Substitutions in an antibody Fv against AF_0905

The starting design is an antibody Fv with no reliably modelled position on its target, the UPF0292 protein AF_0905 from Archaeoglobus fulgidus. All structures and binding outcomes here are computed predictions, not measurements.

Target: MEDYKPFFEAIDELKEKSENGWVVVVEGKKDVRSLRAIGVSGEIVVFTGYASTADTLKDRKVIILTDSDAKGMEIEKGLVEALKTYGKIPDVEIKRKIFSNVRKEISKVEEISAFYEKISGIEL

Starting design: VH: EVQLVQSGAEVKKPGSSVKVSCKASGGTFSDYAISWVRQAPGQGLEWMGVIIPIFDTANYAQKFQGRVTITADESTSTAYMELSSLRSEDTAVYYCARESYYRSSGYYFDYWGQGTLVTVSS VL: NFMLTQPHSVSESPGKTVTISCTRSSGSIASNYVQWYQQRPGSAPTTVIYEDNQRPSGVPDRFSGSIDSSSNSASLTISGLKTEDEADYYCQSYDSSTYHWVFGGGTKLTVL

Structure prediction before any mutation:
């Protein structure tokens, strides 16, 4: 039986930071819809390229929430490097916390809302 | 308009090296990865490796590890692929291709260079 | 790591429908998106399908892509075949274990 408590705690942390001015970076529009469905209320930005996305976010507090697969990790690494040029250190740990206990079930941000409904019994 | 323009055809001897260039224009060079793909005569496409310019490092297919070096020069918007210890089976057209990261455009190679024929013969 | 296997050639008459298969040797075809590229002789490839079943702008809707998990394969379907569809077609997917792109062996489509 999977213990999903760390997953819910990570979602709560994500929502709290979003409410407190942290910008969440995702890979696509389906990810935005998934995060809105679970109550992420702050600004969400879709990745458009390493340099361009970093320039948009250079004065912001940033959470990187790309997919937990090889491509999503590659995008995360590149964006971390791009933000370093502005002296910024984005949060990459919330993604780790979200997926670390559920990676056998989901790996994509767009899957989070349906999975949340499934394991919580809360209809979104 | 995005364009990838590659250096011209080369004839090489076995045991030597070749360095192919790929100059990008019409976009932001540091936003994208550049992959290298080759195609031997009458054969299919074979992925060789990728450079993400902002990393200043490359990732290579296992088959080419140790023989290929992929680099990028952001100041000239140019990627390079160098293949060493050439053999006759390295005779191929070598392509550079830009990886799309936009979800609305998908994750695929959205622009390709014209190709560079490298012939390895004694 | 895995291979993508395609038939070497397929042929069909103008106006008919053809399906080109792309079978993954190990791991699930559904693990990563599948792309399809068209290559005419002497030219670089161009994309006709991305993310399993999406068409880039300018690609006609007679091109479609699908995934069949039971056969562990992807398919490119071209309906209403035209002589201009005669080309080589390659499937492609990402190997998450190695961070590498993998191409299928290619299929020569002849329109008779």
């Amino acid at each position: 039986m999977e213990d999903y408590k760390p997953f819910f705690e990570a979602i709560d942390e994500l929502k709290e930071k979003s409410e407190n001015g942290w910008v969440v970076v995702v890979e696509g529009k389906k990810d935005v819809r998934s995060l809105r469905a679970i109550g992420v209320s702050g600004e969400i930005v879709v990745f458009t390229g390493y340099a361009s996305t970093a320039d948009t976010l250079k004065d912001r507090k940033v959470i990187i929430l790309t997919d937990s697969d090889a491509k999503g990790m590659e995008i995360e690494k590149g964006l971390v490097e791009a933000l370093k040029t502005y002296g910024k250190i984005p949060d990459v740990e919330i993604k780790r916390k979200i997926f670390s206990n559920v990676r056998k079930e989901i790996s994509k941000v767009e899957e989070i809302s349906a999975f949340y409904e499934k394991i919580s019994g809360i209809e979104l | 308009e995005v364009q990838l323009v590659q250096s011209g055809a080369e004839v090489k001897k076995p045991g030597s090296s070749v360095k192919v260039s790929c100059k990008a224009s019409g976009g932001t060079f540091s936003d994208y990865a550049i992959s290298w793909v080759r195609q031997a005569p009458g054969q299919g496409l074979e992925w060789m490796g990728v450079i993400i310019p902002i990393f200043d490092t490359a990732n290579y297919a296992q088959k080419f590890q140790g023989r290929v070096t992929i680099t990028a020069d952001e100041s000239t918007s140019t990627a390079y692929m160098e293949l060493s210890s050439l053999r006759s089976e390295d005779t191929a057209v070598y392509y550079c291709a830009r990886e799309s990261y936009y979800r609305s455009s998908g994750y695929y190679f959205d622009y390709w260079g014209q190709g560079t024929l490298v012939t390895v013969s004694s | 790591n895995f291979m993508l296997t395609q038939p070497h050639s397929v042929s069909e008459s103008p106006g008919k429908t053809v399906t080109i298969s792309c079978t993954r040797s190990s791991g699930s075809i559904a693990s990563n998106y599948v792309q399809w590229y068209q290559q005419r002789p002497g030219s670089a490839p161009t994309t006709v399908i991305y993310e399993d079943n999406q068409r880039p702008s300018g690609v006609p809707d007679r091109f479609s892509g699908s995934i069949d998990s039971s056969s562990n394969s992807a398919s490119l379907t071209i309906s209403g075949l035209k002589t201009e569809d005669e080309a080589d077609y390659y499937c492609q997917s990402y190997d998450s274990s190695t961070y590498h792109w993998v191409f299928g062996g290619g299929t020569k489509l002849t329109v008779l």

Residues are numbered sequentially along each chain, not by an antibody scheme. Each mutant is made from, and compared with, the best design so far, called the current lead.

How does the mutant with heavy-chain D56G and S104E bind compared with the starting design?

Result: It is predicted to bind more tightly and becomes the current lead. The Fv now takes a defined position, yet neither Gly56 in CDR-H2 nor Glu104 in CDR-H3 holds a steady target contact, so the contacts leave the gain unexplained.

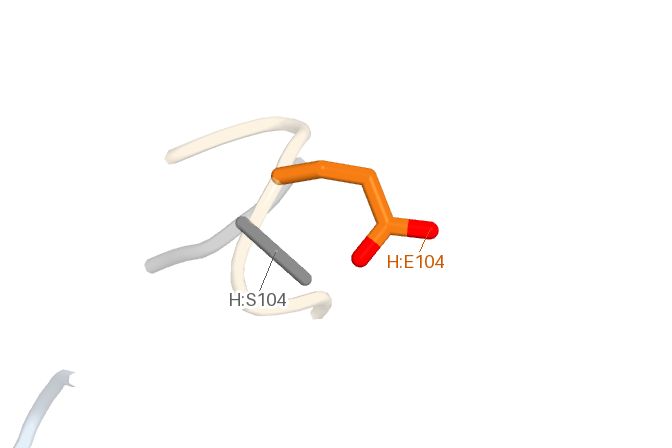
Heavy-chain S104E, with the old side chain gray and the new one orange; target residues, blue in close-ups, are too distant to appear here. The close-ups each come from a single predicted structure, whose polar contacts are dashed; the text follows the consensus of the predictions, so the two can differ.

In which direction do heavy-chain G56D and E104T, with light-chain S31D, push binding?

Result: Downward, by prediction, so the lead stays. None of the replaced residues touched the target consistently, but the mutant's placement becomes uncertain. Losing the flexible Gly56 or acidic Glu104 may matter, though the effects are not separated.

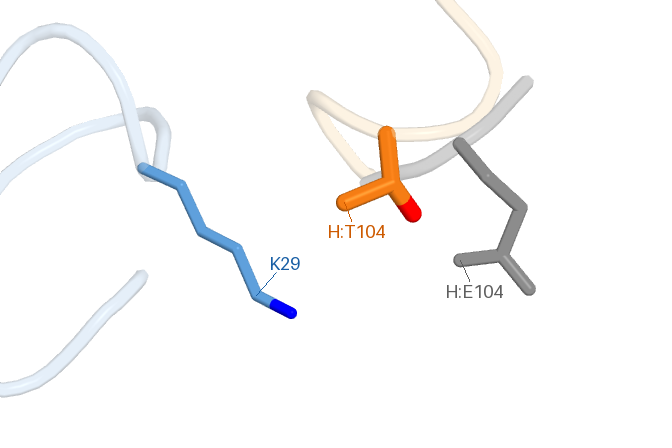
Heavy-chain E104T with target Lys29.

Would heavy-chain V50R, T57D and E104D hurt binding?

Result: No, they are predicted to be essentially neutral, and the lead stays. CDR-H2 gains two opposite charges, and the acid at 104 shortens. The old residues had no steady contacts, and the new complex is too uncertain to interpret.

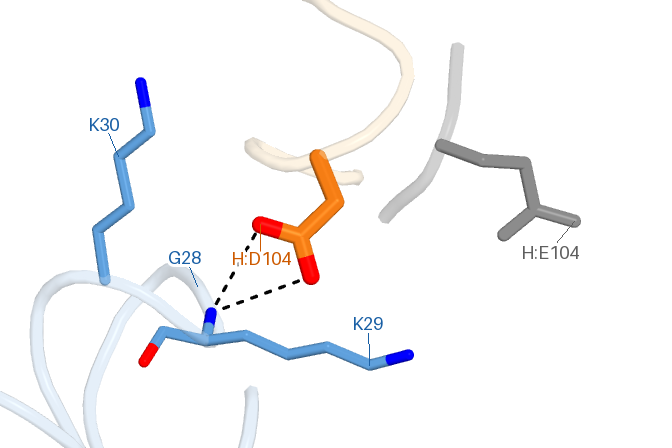
Heavy-chain E104D with target Gly28, Lys29 and Lys30.

Light-chain S31D: keep or toss?

Result: Either, as predicted binding is unaffected; it is not carried forward. This CDR-L1 position holds no target contact as serine or aspartate. Elsewhere, heavy-chain Tyr101 gains contacts with target Lys71 and Glu74, while heavy-chain Tyr107 leaves target Ile75, shifts that may offset each other.

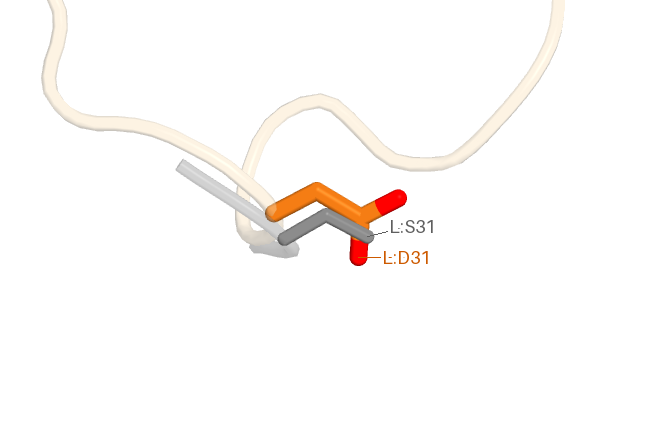
Light-chain S31D, with no target residue near enough to draw.

How does heavy-chain V50R alone compare with the current lead?

Result: It is predicted to bind more weakly and is dropped. Val50 in CDR-H2 had no lasting contact, and with arginine the Fv loses its defined position. A long, charged side chain may be hard to accommodate in this sequence background.

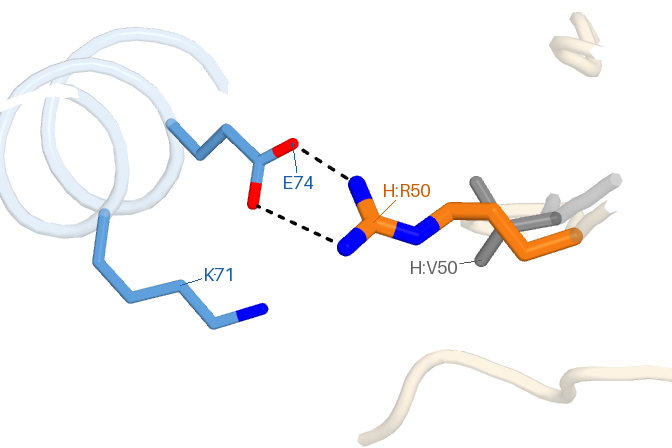
Heavy-chain V50R with target Lys71 and Glu74.

Which way do heavy-chain G56D and E104S, with light-chain Q35R, move binding?

Result: Downward in the model, and the lead stays. This restores the starting heavy chain and adds a positive charge to CDR-L1. No steady contact belonged to the replaced residues, but placement is again unreliable, plausibly because the earlier gain is undone.

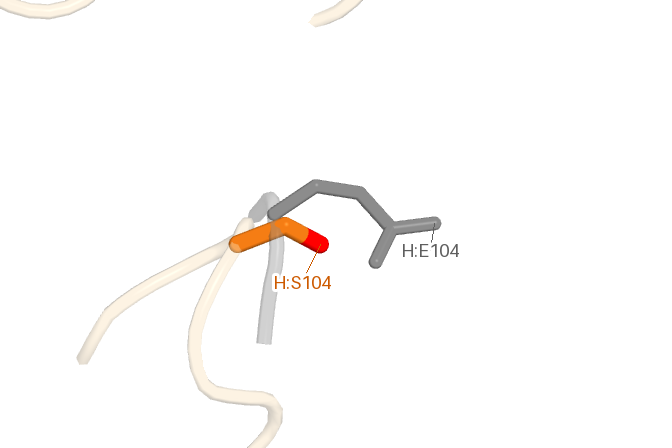
Heavy-chain E104S, with the old binder laid onto the new pose and no target residue in range.

Does binding suffer with heavy-chain V50R, S100G and S105R plus light-chain N32D?

Result: No, predicted binding improves, and this becomes the current lead. Where valine made no steady contact, heavy-chain Arg50 forms a salt bridge with Glu74 on a target helix. The other three positions show no stable contact before or after. Heavy-chain Tyr101 gains a hydrogen bond to target Glu27, while heavy-chain Glu99 loses both an unfavorable approach to target Glu74 and a salt bridge with target Lys71. Since V50R alone fared worse, any benefit from arginine presumably depends on its companions.

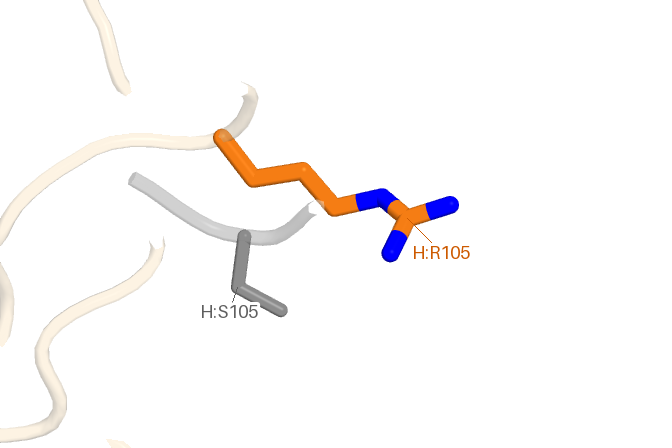
Heavy-chain S105R, with no target residue close enough to show.

Heavy-chain R105S: keep or toss?

Result: Toss; predicted binding worsens. Arg105 in CDR-H3 had no steady partner, and serine only grazes target Lys71. However, heavy-chain Glu99 again approaches target Glu74, heavy-chain Arg103 nears target Lys29, and heavy-chain Tyr101 loses its bond to target Glu27. Arg105 may favor a loop arrangement that keeps like charges apart.

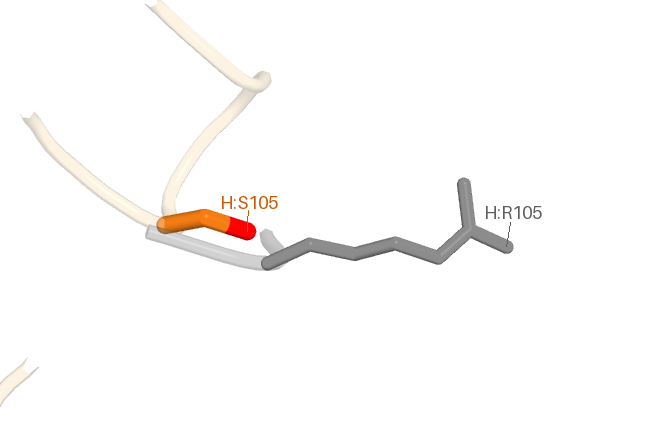
Heavy-chain R105S, with no target residue within drawing distance.

How does the mutant with heavy-chain G100S and light-chain D32N bind relative to the current lead?

Result: It is predicted to bind far more weakly and is discarded. Neither Gly100 in CDR-H3 nor Asp32 in CDR-L1 had a consistent contact, yet reverting both leaves no dependable placement. Their role is probably indirect, perhaps through loop shape or charge, and either could be responsible.

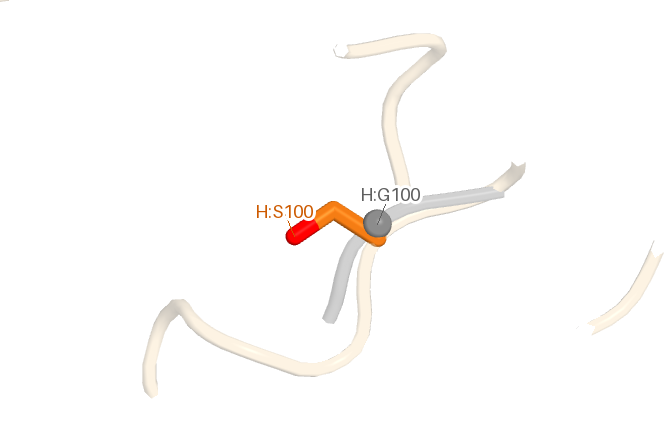
Heavy-chain G100S, with no target residue nearby to draw.

In which direction do heavy-chain T57E and R103S push binding?

Result: Nowhere; predicted binding stays put, as does the lead. Arg103 in CDR-H3 gives up salt bridges with target Glu27, Asp67 and Glu110, along with a repulsive approach to target Lys108. Ser103 instead rests against target Lys29 and forms a backbone hydrogen bond with it. Glu57 in CDR-H2 adds a salt bridge to target Lys77 that threonine lacked. Gains and losses may balance.

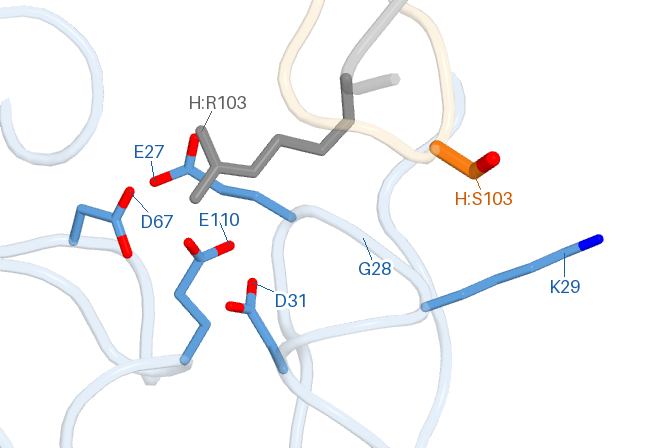
Heavy-chain R103S with target Glu27, Gly28, Lys29, Asp31, Asp67 and Glu110.

Would heavy-chain A33H, T57E and G106D hurt binding?

Result: Yes, predicted binding suffers, and the lead stays. None of the old residues held a contact. His33 in CDR-H1 now packs against and hydrogen-bonds to target Tyr50, Glu57 pairs with target Lys77, and Asp106 in CDR-H3 finds no partner. Meanwhile, heavy-chain Ile52 loses its fit against target Tyr50 and Glu74, and heavy-chain Tyr101 its bond to target Glu27. The new contacts may displace better ones.

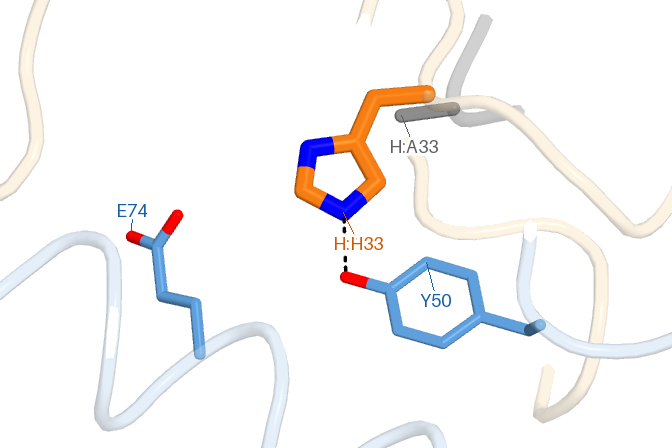
Heavy-chain A33H with target Tyr50 and Glu74.

Heavy-chain R103K: keep or toss?

Result: Keep; predicted binding improves, making this the current lead. Lysine retains the charge but has no steady contact, surrendering arginine's salt bridges with target Glu27, Asp67 and Glu110. The repulsion from target Lys108 also disappears, and in this design heavy-chain Arg105 pairs with those acids and target Asp31. The acidic patch may be better served from position 105, though the lost contacts alone would not suggest a gain.

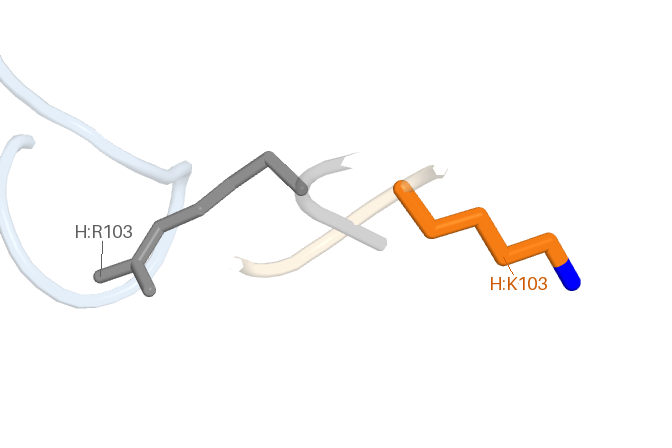
Heavy-chain R103K, with the old binder overlaid on the new pose and no target residue close enough to draw.

How does the mutant with heavy-chain F55Y and light-chain Q35K compare with the current lead?

Result: It is expected to bind about equally well and is not adopted. Phe55 in CDR-H2 lies against target Lys77 and Glu81; tyrosine keeps both and adds target Gly78, suggesting that either ring suits this helix. Light-chain position 35 remains without a partner, and heavy-chain Arg105 loses its salt bridge with target Glu110.

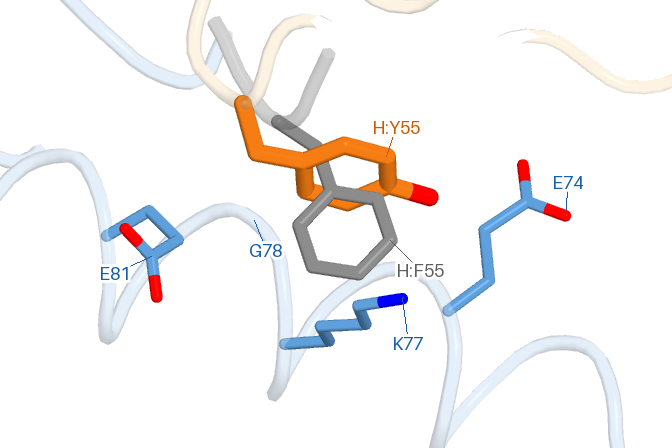
Heavy-chain F55Y with target Glu74, Lys77, Gly78 and Glu81.

Which way do heavy-chain F55Y and T57E move binding?

Result: Neither way, by prediction, so the lead stays. Tyr55 again adds target Gly78 to the ring's contacts, and Glu57, unlike threonine, pairs with target Lys77. Heavy-chain Tyr101 trades its hydrogen bond to the backbone of target Glu27 for bonds to target Tyr50 and Glu74. The added salt bridge may only repay the cost of removing water from its charges.

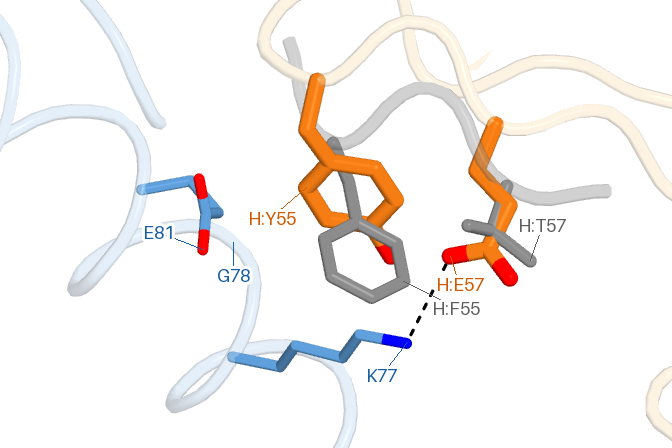
Heavy-chain F55Y and T57E with target Lys77, Gly78 and Glu81.

Does heavy-chain E104G hurt binding?

Result: Yes, modelled binding weakens, and Glu104 stays. Glutamate lay against target Gly28 and Lys30, whereas glycine holds neither. Heavy-chain Arg105 also loses its salt bridges with target Asp31 and Asp67, and heavy-chain Tyr101 its bond to the backbone of target Glu27. Glu104 probably helps seat this stretch of CDR-H3.

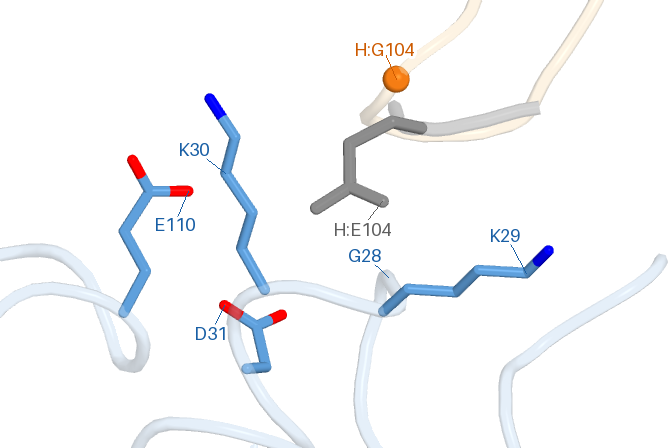
Heavy-chain E104G with target Gly28, Lys29, Lys30, Asp31 and Glu110.

The best design overall carries heavy-chain V50R, D56G, S100G, R103K, S104E and S105R, with light-chain N32D. It is predicted to bind far better than the start, although its modelled interface is still weak.

Final design: VH: EVQLVQSGAEVKKPGSSVKVSCKASGGTFSDYAISWVRQAPGQGLEWMGRIIPIFGTANYAQKFQGRVTITADESTSTAYMELSSLRSEDTAVYYCAREGYYKERGYYFDYWGQGTLVTVSS VL: NFMLTQPHSVSESPGKTVTISCTRSSGSIASDYVQWYQQRPGSAPTTVIYEDNQRPSGVPDRFSGSIDSSSNSASLTISGLKTEDEADYYCQSYDSSTYHWVFGGGTKLTVL

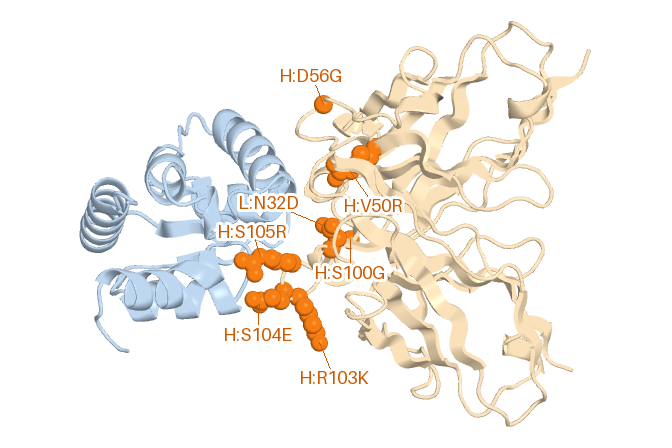
The whole final complex, with the target pale blue, the binder pale orange and side chains that differ from the start as orange spheres.

Against this target, the predictions favor positive charge at two acidic sites. Heavy-chain Arg105 meets target Glu27, Asp31, Asp67 and Glu110, while heavy-chain Arg50 meets target Glu74, a pairing seen only with accompanying substitutions. They also favor glutamate at heavy-chain 104, lysine over arginine at 103, and keeping heavy-chain Gly100 and light-chain Asp32, whose separate roles are unresolved.

Nonpolar and aromatic side chains carry much of the remaining modelled interface. Heavy-chain Ile52 and Ile54 cover target Tyr50, and a ring at heavy-chain 55 lies along target Lys77 and Glu81. Heavy-chain Tyr107 and light-chain Tyr94 and Tyr99 meet the target helix from Ala70 to Ile75. Hydrogen bonds to the target backbone come from heavy-chain Asp31, at target Tyr50 to Ser52, and heavy-chain Tyr101, at target Glu27.

The predictions argue against bringing like charges together, replacing heavy-chain Glu104 or Arg105 with small neutral residues, and assuming that a residue without contacts is dispensable. Nor do they reward every added contact: heavy-chain Glu57 repeatedly reaches target Lys77, yet no mutant carrying it improves predicted binding.